Designing an antibody Fv against a kinesin light chain

The target is a kinesin light chain from Nostocales, possibly a single domain: MREIIAQLTQLNLQVVELAGKGNLQQAIIVAQQAVNIRINQQLTEHPAYCDSLNNLAELYRMQGHYLLAQPLQHLRLL

The starting Fv, with heavy (H:) and light (L:) chains each numbered sequentially, is: VH: EVQLQESGTELVKPGASVKISCKASGYTSTLYVIHWVKQRPEQGLEWIGYILRYYSFIKYNEKFKVKATLTADQSSSTAYMQLNSLTSEDSAVYFCKRQDLVFEDEEYWGQGTTLTVSS VL: DIELTQSPSSLSASLGGKVTITCKASQDVGPNIGWYQHKPGKGPRLLIHYASYLEPGIPSRFRGSGSGRDYSFSISNLEGGDIATYYCLQERDSETFGGGTKLEIK

Predicted complex (target, then binder):
Amino acid sequence: MREIIAQLTQLNLQVVELAGKGNLQQAIIVAQQAVNIRINQQLTEHPAYCDSLNNLAELYRMQGHYLLAQPLQHLRLL
Amino acid sequence: EVQLQESGTELVKPGASVKISCKASGYTSTLYVIHWVKQRPEQGLEWIGYILRYYSFIKYNEKFKVKATLTADQSSSTAYMQLNSLTSEDSAVYFCKRQDLVFEDEEYWGQGTTLTVSS
Amino acid sequence: DIELTQSPSSLSASLGGKVTITCKASQDVGPNIGWYQHKPGKGPRLLIHYASYLEPGIPSRFRGSGSGRDYSFSISNLEGGDIATYYCLQERDSETFGGGTKLEIK
């Protein structure tokens, strides 16, 4: 559990860094990886998991892909 | 491998309602939406809307907001679309499409359900 | 309210040839364009997503390009199995399909 949360936290930090540099496609890959870890480990209620969903939703918004951003953001109200 | 099985062909009278099903099988992500798409020969493809795997989030094409009602049964991995107050304009092939929210190009389509509305 | 104008509505071409289909959006859709192949009796098949990314298992003779409002799709070295109707799709805040292009191979 702690190792998985640390991994998610590190991936979430990488997403923010890559997005800040304008490297959107790589940021999406890292965000997808983070959300996929949560799915495989069935982590549903941890704050690091919510950050991973919000990161992917924000990247979809930055692409203008609002159709998929909205349901991701809805899954966890922030 | 994910497969989507739609309900079979429907022949119905004007004014009636119909409920079309879309059942997923195989190993699947839990983060996905089910879209519904209408096909008429001269009109091509029209998007009706989608429902999140849990039906707490639904988005409709405004054109279909009154005509269609989207629901889902999570325990059976089945999505439904009910069409109300049927007219000949509703005669079409209806597809469901499963789209993953994480890997957005992972899509699966049903085989289509033919609906015929006749007197 | 995004419209897609897909051209042409039908094509006839020879085996081994090349065809090009265009899709023009009524507003900027960014890279949120997909290209689909649709054969009777089956659901549509995604060939290209995000304007230019080829789906796994799709041959490299299928190509997509474009940006903003203007997108192109091509098939080179045409085969009999390419007989189908092809659609562009935008998915910015809704889904809109182009009118479709029916491809025949003589």

Binding has not been measured, and every structure and outcome here is a computed prediction.

What do V to A at position H:102, Y to I at L:50 and E to V at L:95 do? In silico, this trial ties with the starting design, which remains the running best. Alanine keeps the backbone hydrogen bonds to target Q32 and Y60 but packs only against V35. L:I50 loses target Q63, and L:V95 only grazes L67, so the lost contacts seem dispensable.

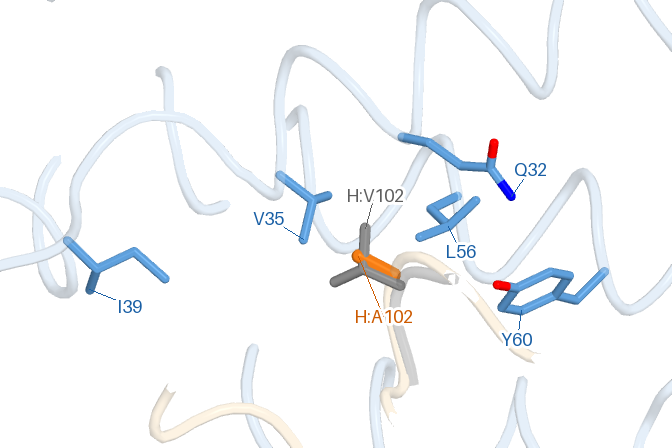
V to A at H:102 beside target Q32, V35, L56 and Y60, with the old side chain gray, the new orange and the target blue. In every panel, a dashed line is a polar contact in that particular model; a bond that most other predictions lack is treated as absent in the text.

How does the design fare with Y to G at position H:50 and F to N at H:57? It underperforms the running best by a wide margin in silico. H:Y50 normally hydrogen-bonds to the backbone of target L67 and lies against L67 and P71, while H:F57 covers Q70, P71 and H74. The mutant cannot be placed reliably, plausibly because both rings are gone.

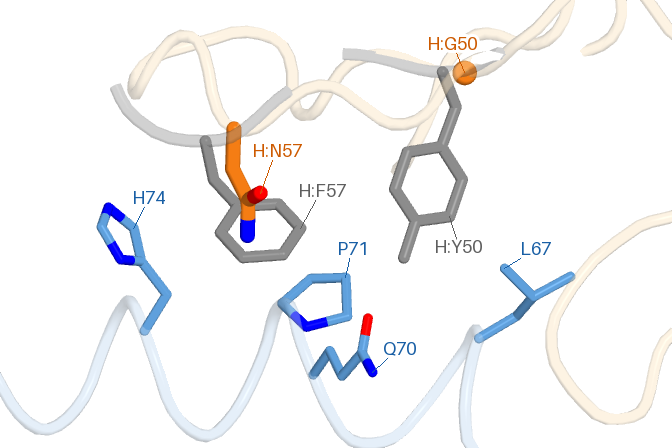
Y to G at H:50 and F to N at H:57, with target L67, Q70, P71 and H74.

What about V to L at position H:33, F to Y at H:57 and Q to L at H:99? This combination underperforms in silico. The leucines keep their respective target partners, P71 and L68, but H:Y57 loses Q70. H:W47 also leaves target L67, and H:Y50 loses its hydrogen bond there, suggesting that the new side chains disturb their neighbours.

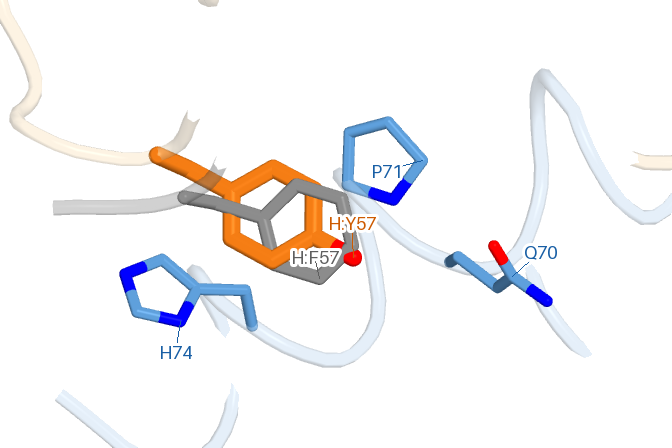
F to Y at H:57, with target Q70, P71 and H74.

What follows from K to L at position H:59, V to Q at H:102 and N to K at L:32? The variant underperforms severely in silico. Originally, H:K59 hydrogen-bonds to target Q70, L:N32 bonds to the Q63 backbone, and H:V102 meets the nonpolar V35 and L56. The mutations change the chemistry at each site, but without a dependable predicted complex the cause stays open.

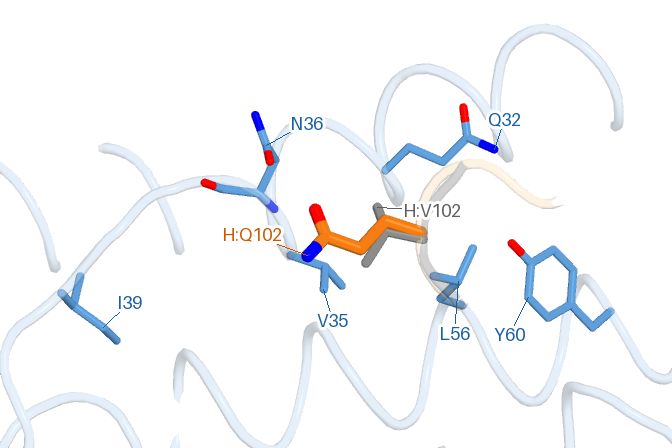
V to Q at H:102, with target Q32, V35, L56 and Y60.

How does Y to G at position H:50 work alongside R to Y at L:92? In silico, the pair greatly underperforms the running best. L:Y92 keeps the backbone bonds to target Y66 and L67 and adds contact with G64. Glycine, lacking a side chain, gives up target L67 and P71, and H:W47 loses L67 too. The missing H:Y50 is the likelier cause.

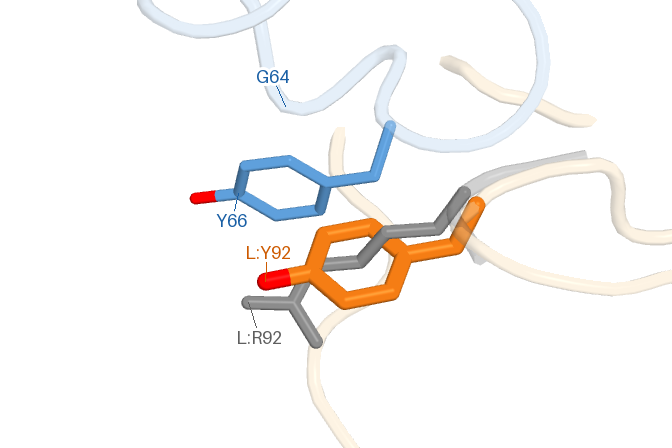
R to Y at L:92, with target G64 and Y66.

What happens with Y to R at position H:55 and L to I at H:101? The design outperforms the running best in silico, and both mutations carry forward. Where tyrosine has no lasting contact, the long arginine reaches target H74 and L78. Isoleucine keeps leucine's hydrophobic partners, target L68, P71 and L72, though the backbone bond to Y60 is absent here. The wider interface may explain the gain.

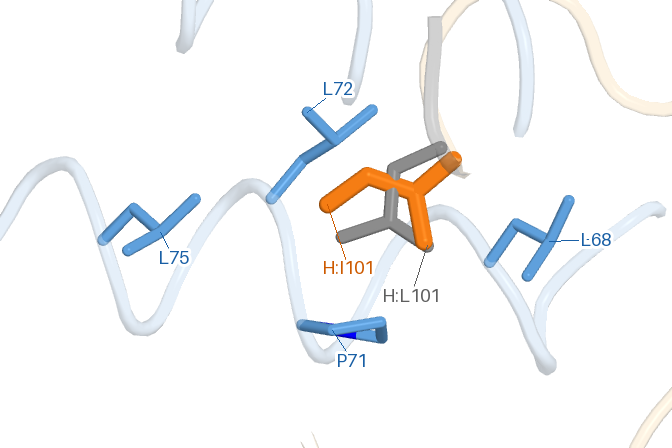
L to I at H:101, with target L68, P71, L72 and L75.

What comes of T to D at position H:30, E to P at H:104 and E to D at L:91? This trial outperforms in silico and becomes the running best. Proline gives up glutamate's hydrogen bond to target Y60 but packs against L68 as well as Y60 and H65. The shorter L:D91 adds a side-chain hydrogen bond to target H65 beside its backbone one. Either could help, while H:30 stays off the interface.

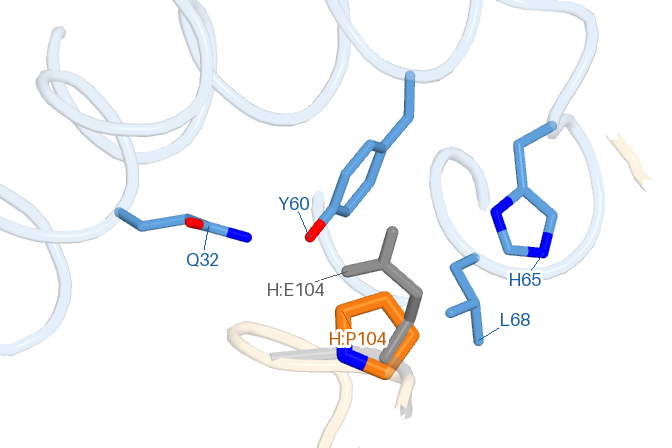
E to P at H:104, with target Q32, Y60, H65 and L68.

Do F to W at position H:57, Y to R at L:50 and R to N at L:92 change anything? The result is about level in silico, so the running best stands. Tryptophan covers the same target Q70, P71 and H74, and L:R50 still hydrogen-bonds to Q63. L:N92 stops packing against target Y66 but retains the backbone bonds to Y66 and L67, which may matter more.

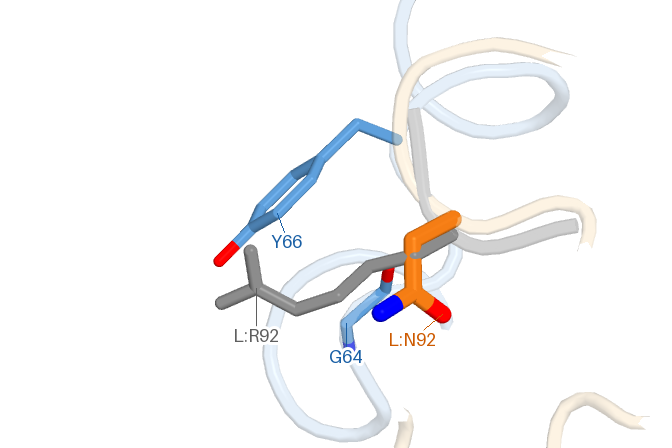
R to N at L:92, with target G64 and Y66.

Where do L to F at position H:31, H to M at H:35 and S to F at L:94 lead? Together they underperform in silico. H:F31 keeps target L75 and adds V35, H:M35 settles more closely against L67, and L:94 still only brushes L67. H:Q99 loses target L68, but that also occurs in the preceding tie, so the contacts do not explain the decline.

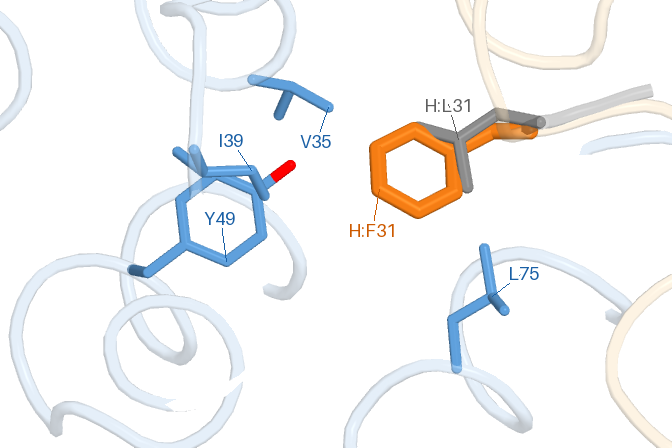
L to F at H:31, with target V35, I39, Y49 and L75.

What is the effect of N to D at position L:32 with R to G at L:92? The mutant underperforms the running best in silico. Aspartate hydrogen-bonds to target H65 instead of the Q63 backbone, and L:D91 loses its backbone bond to H65. Glycine keeps the bond to target L67 but loses Y66 altogether, perhaps because it makes the loop more flexible.

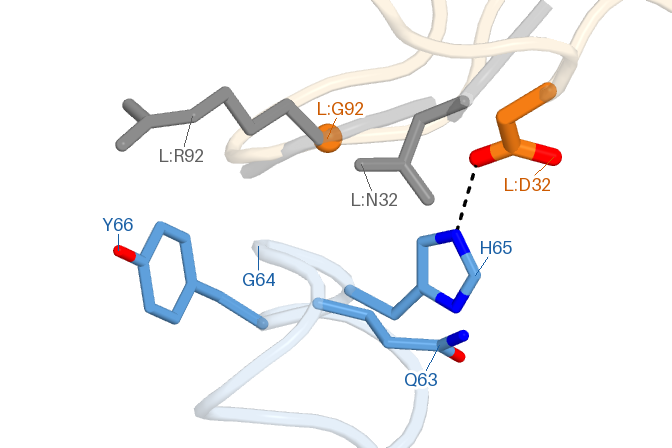
R to G at L:92 and N to D at L:32, with target Q63, G64, H65 and Y66.

How do I to P at position H:101, F to T at H:103 and Y to F at L:53 perform? They underperform heavily in silico. In the running best, H:I101 has a backbone bond to target Y60 and touches L68, P71 and L72. Proline, which has no backbone NH, retains only L72. H:T103 loses the ring's packing against target Q32 and N36. L:53 gives up only a marginal contact with target Q25, so the heavy-chain mutations are the likelier cause.

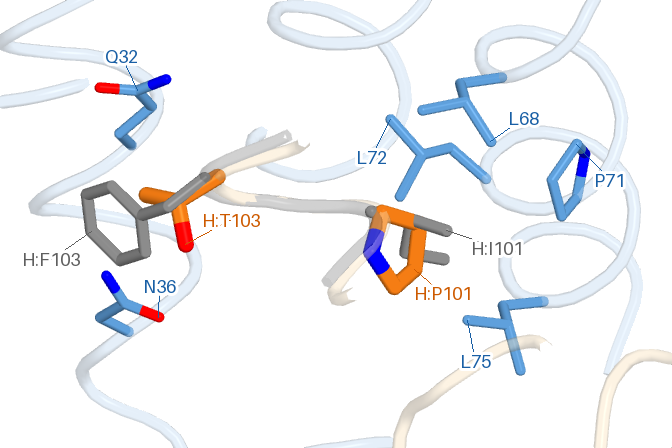
I to P at H:101 and F to T at H:103, with target Q32, N36, L68, P71 and L72.

What if the mutations are L to D at position H:52, I to Y at H:101 and F to W at H:103? In silico, the design underperforms. Tyrosine preserves isoleucine's contacts, while tryptophan keeps target Q32 but loses N36. H:D52 loses target L75 and scarcely reaches P71, a nonpolar patch that probably suits a charge poorly. The bond from H:K59 to target Q70 also disappears.

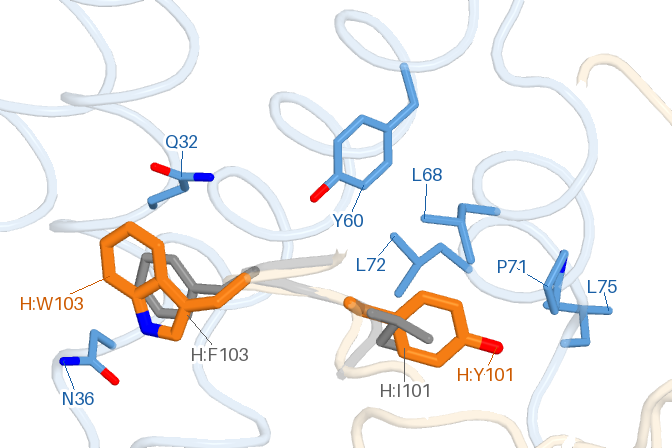
I to Y at H:101 and F to W at H:103, with target Q32, N36, Y60, L68, P71 and L72.

What results from Y to F at position H:27, F to L at H:57 and P to N at H:104? This variant roughly matches the running best in silico and is not kept. Leucine covers target Q70, P71 and H74 as phenylalanine does, suggesting that a ring is optional. H:N104 keeps target Y60 but loses H65 and L68 at no evident net cost. H:27 remains outside the interface.

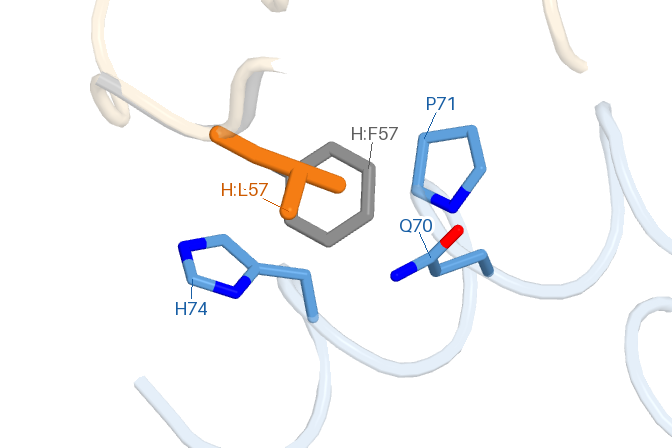
F to L at H:57, with target Q70, P71 and H74.

How does the design respond to Y to E at position H:50, D to N at L:91 and R to Y at L:92? It underperforms in silico. L:Y92 preserves arginine's contacts, but the neutral L:N91 loses its bonds and packing with target H65. H:E50 loses target P71 and merely skims L67, which H:W47 also leaves. Either site could account for the drop.

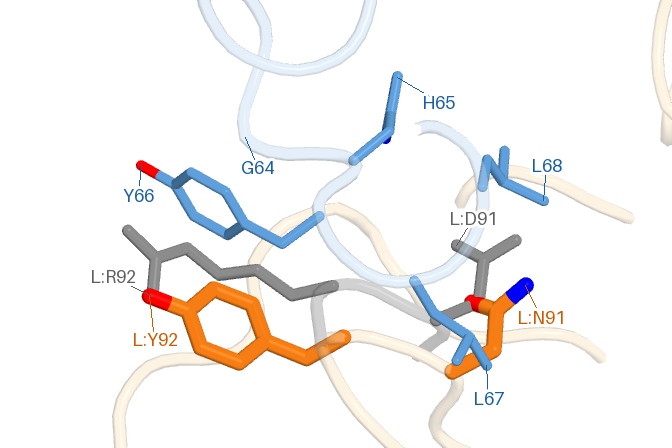
R to Y at L:92 and D to N at L:91, with target H65, Y66, L67 and L68.

And what of V to I at position H:102, P to T at L:31 and E to M at L:95? They make little difference in silico, leaving the running best unchanged. H:I102 loses target L56 but keeps V35 and the backbone bonds to Q32 and Y60. L:T31 shifts a glancing contact from target Q63 to H65, and L:M95 meets L67 more loosely than glutamate does.

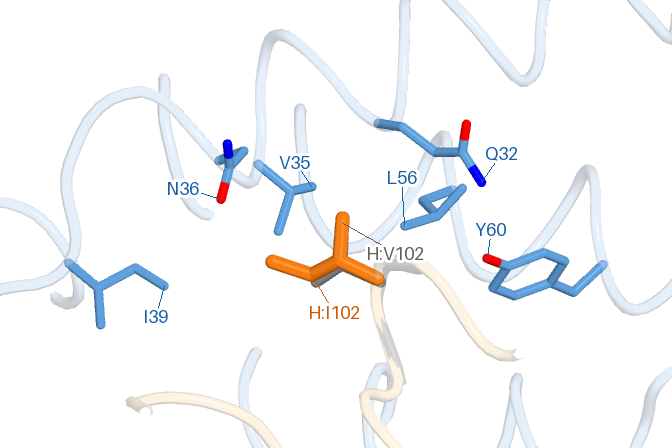
V to I at H:102, with target Q32, V35, L56 and Y60.

The overall best carries H:D30, H:R55, H:I101, H:P104 and L:D91, and outperforms the start in silico: VH: EVQLQESGTELVKPGASVKISCKASGYTSDLYVIHWVKQRPEQGLEWIGYILRYRSFIKYNEKFKVKATLTADQSSSTAYMQLNSLTSEDSAVYFCKRQDIVFPDEEYWGQGTTLTVSS VL: DIELTQSPSSLSASLGGKVTITCKASQDVGPNIGWYQHKPGKGPRLLIHYASYLEPGIPSRFRGSGSGRDYSFSISNLEGGDIATYYCLQDRDSETFGGGTKLEIK

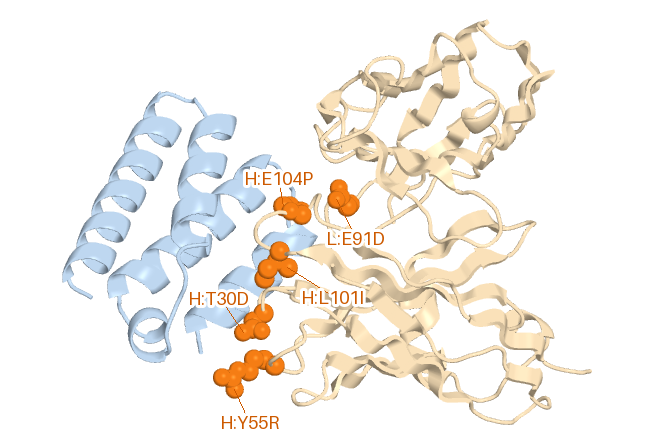
The final complex, with the target pale blue, the binder pale orange and the mutated side chains as orange spheres.

The predictions favor nonpolar cover for the target helix around L67, L68, P71 and L75: tyrosine at H:50, whose hydroxyl can also bond to the backbone, leucine at H:52, isoleucine at H:101, and phenylalanine, tryptophan or leucine at H:57. Arginine at H:55 extends that cover to target L78, while phenylalanine at H:103 rests against Q32 and N36.

They also favor hydrogen bonds around this core, from L:D91 to target H65, from L:N32 to Q63, and from the L:92 backbone to Y66 and L67. An aliphatic residue at H:102 preserves backbone bonds to target Q32 and Y60, whereas H:104, L:50 and L:95 appear tolerant. Although no mutation is tested alone, the predictions argue against replacing H:Y50, putting a charge at H:52, or introducing proline at H:101 or glycine at L:92.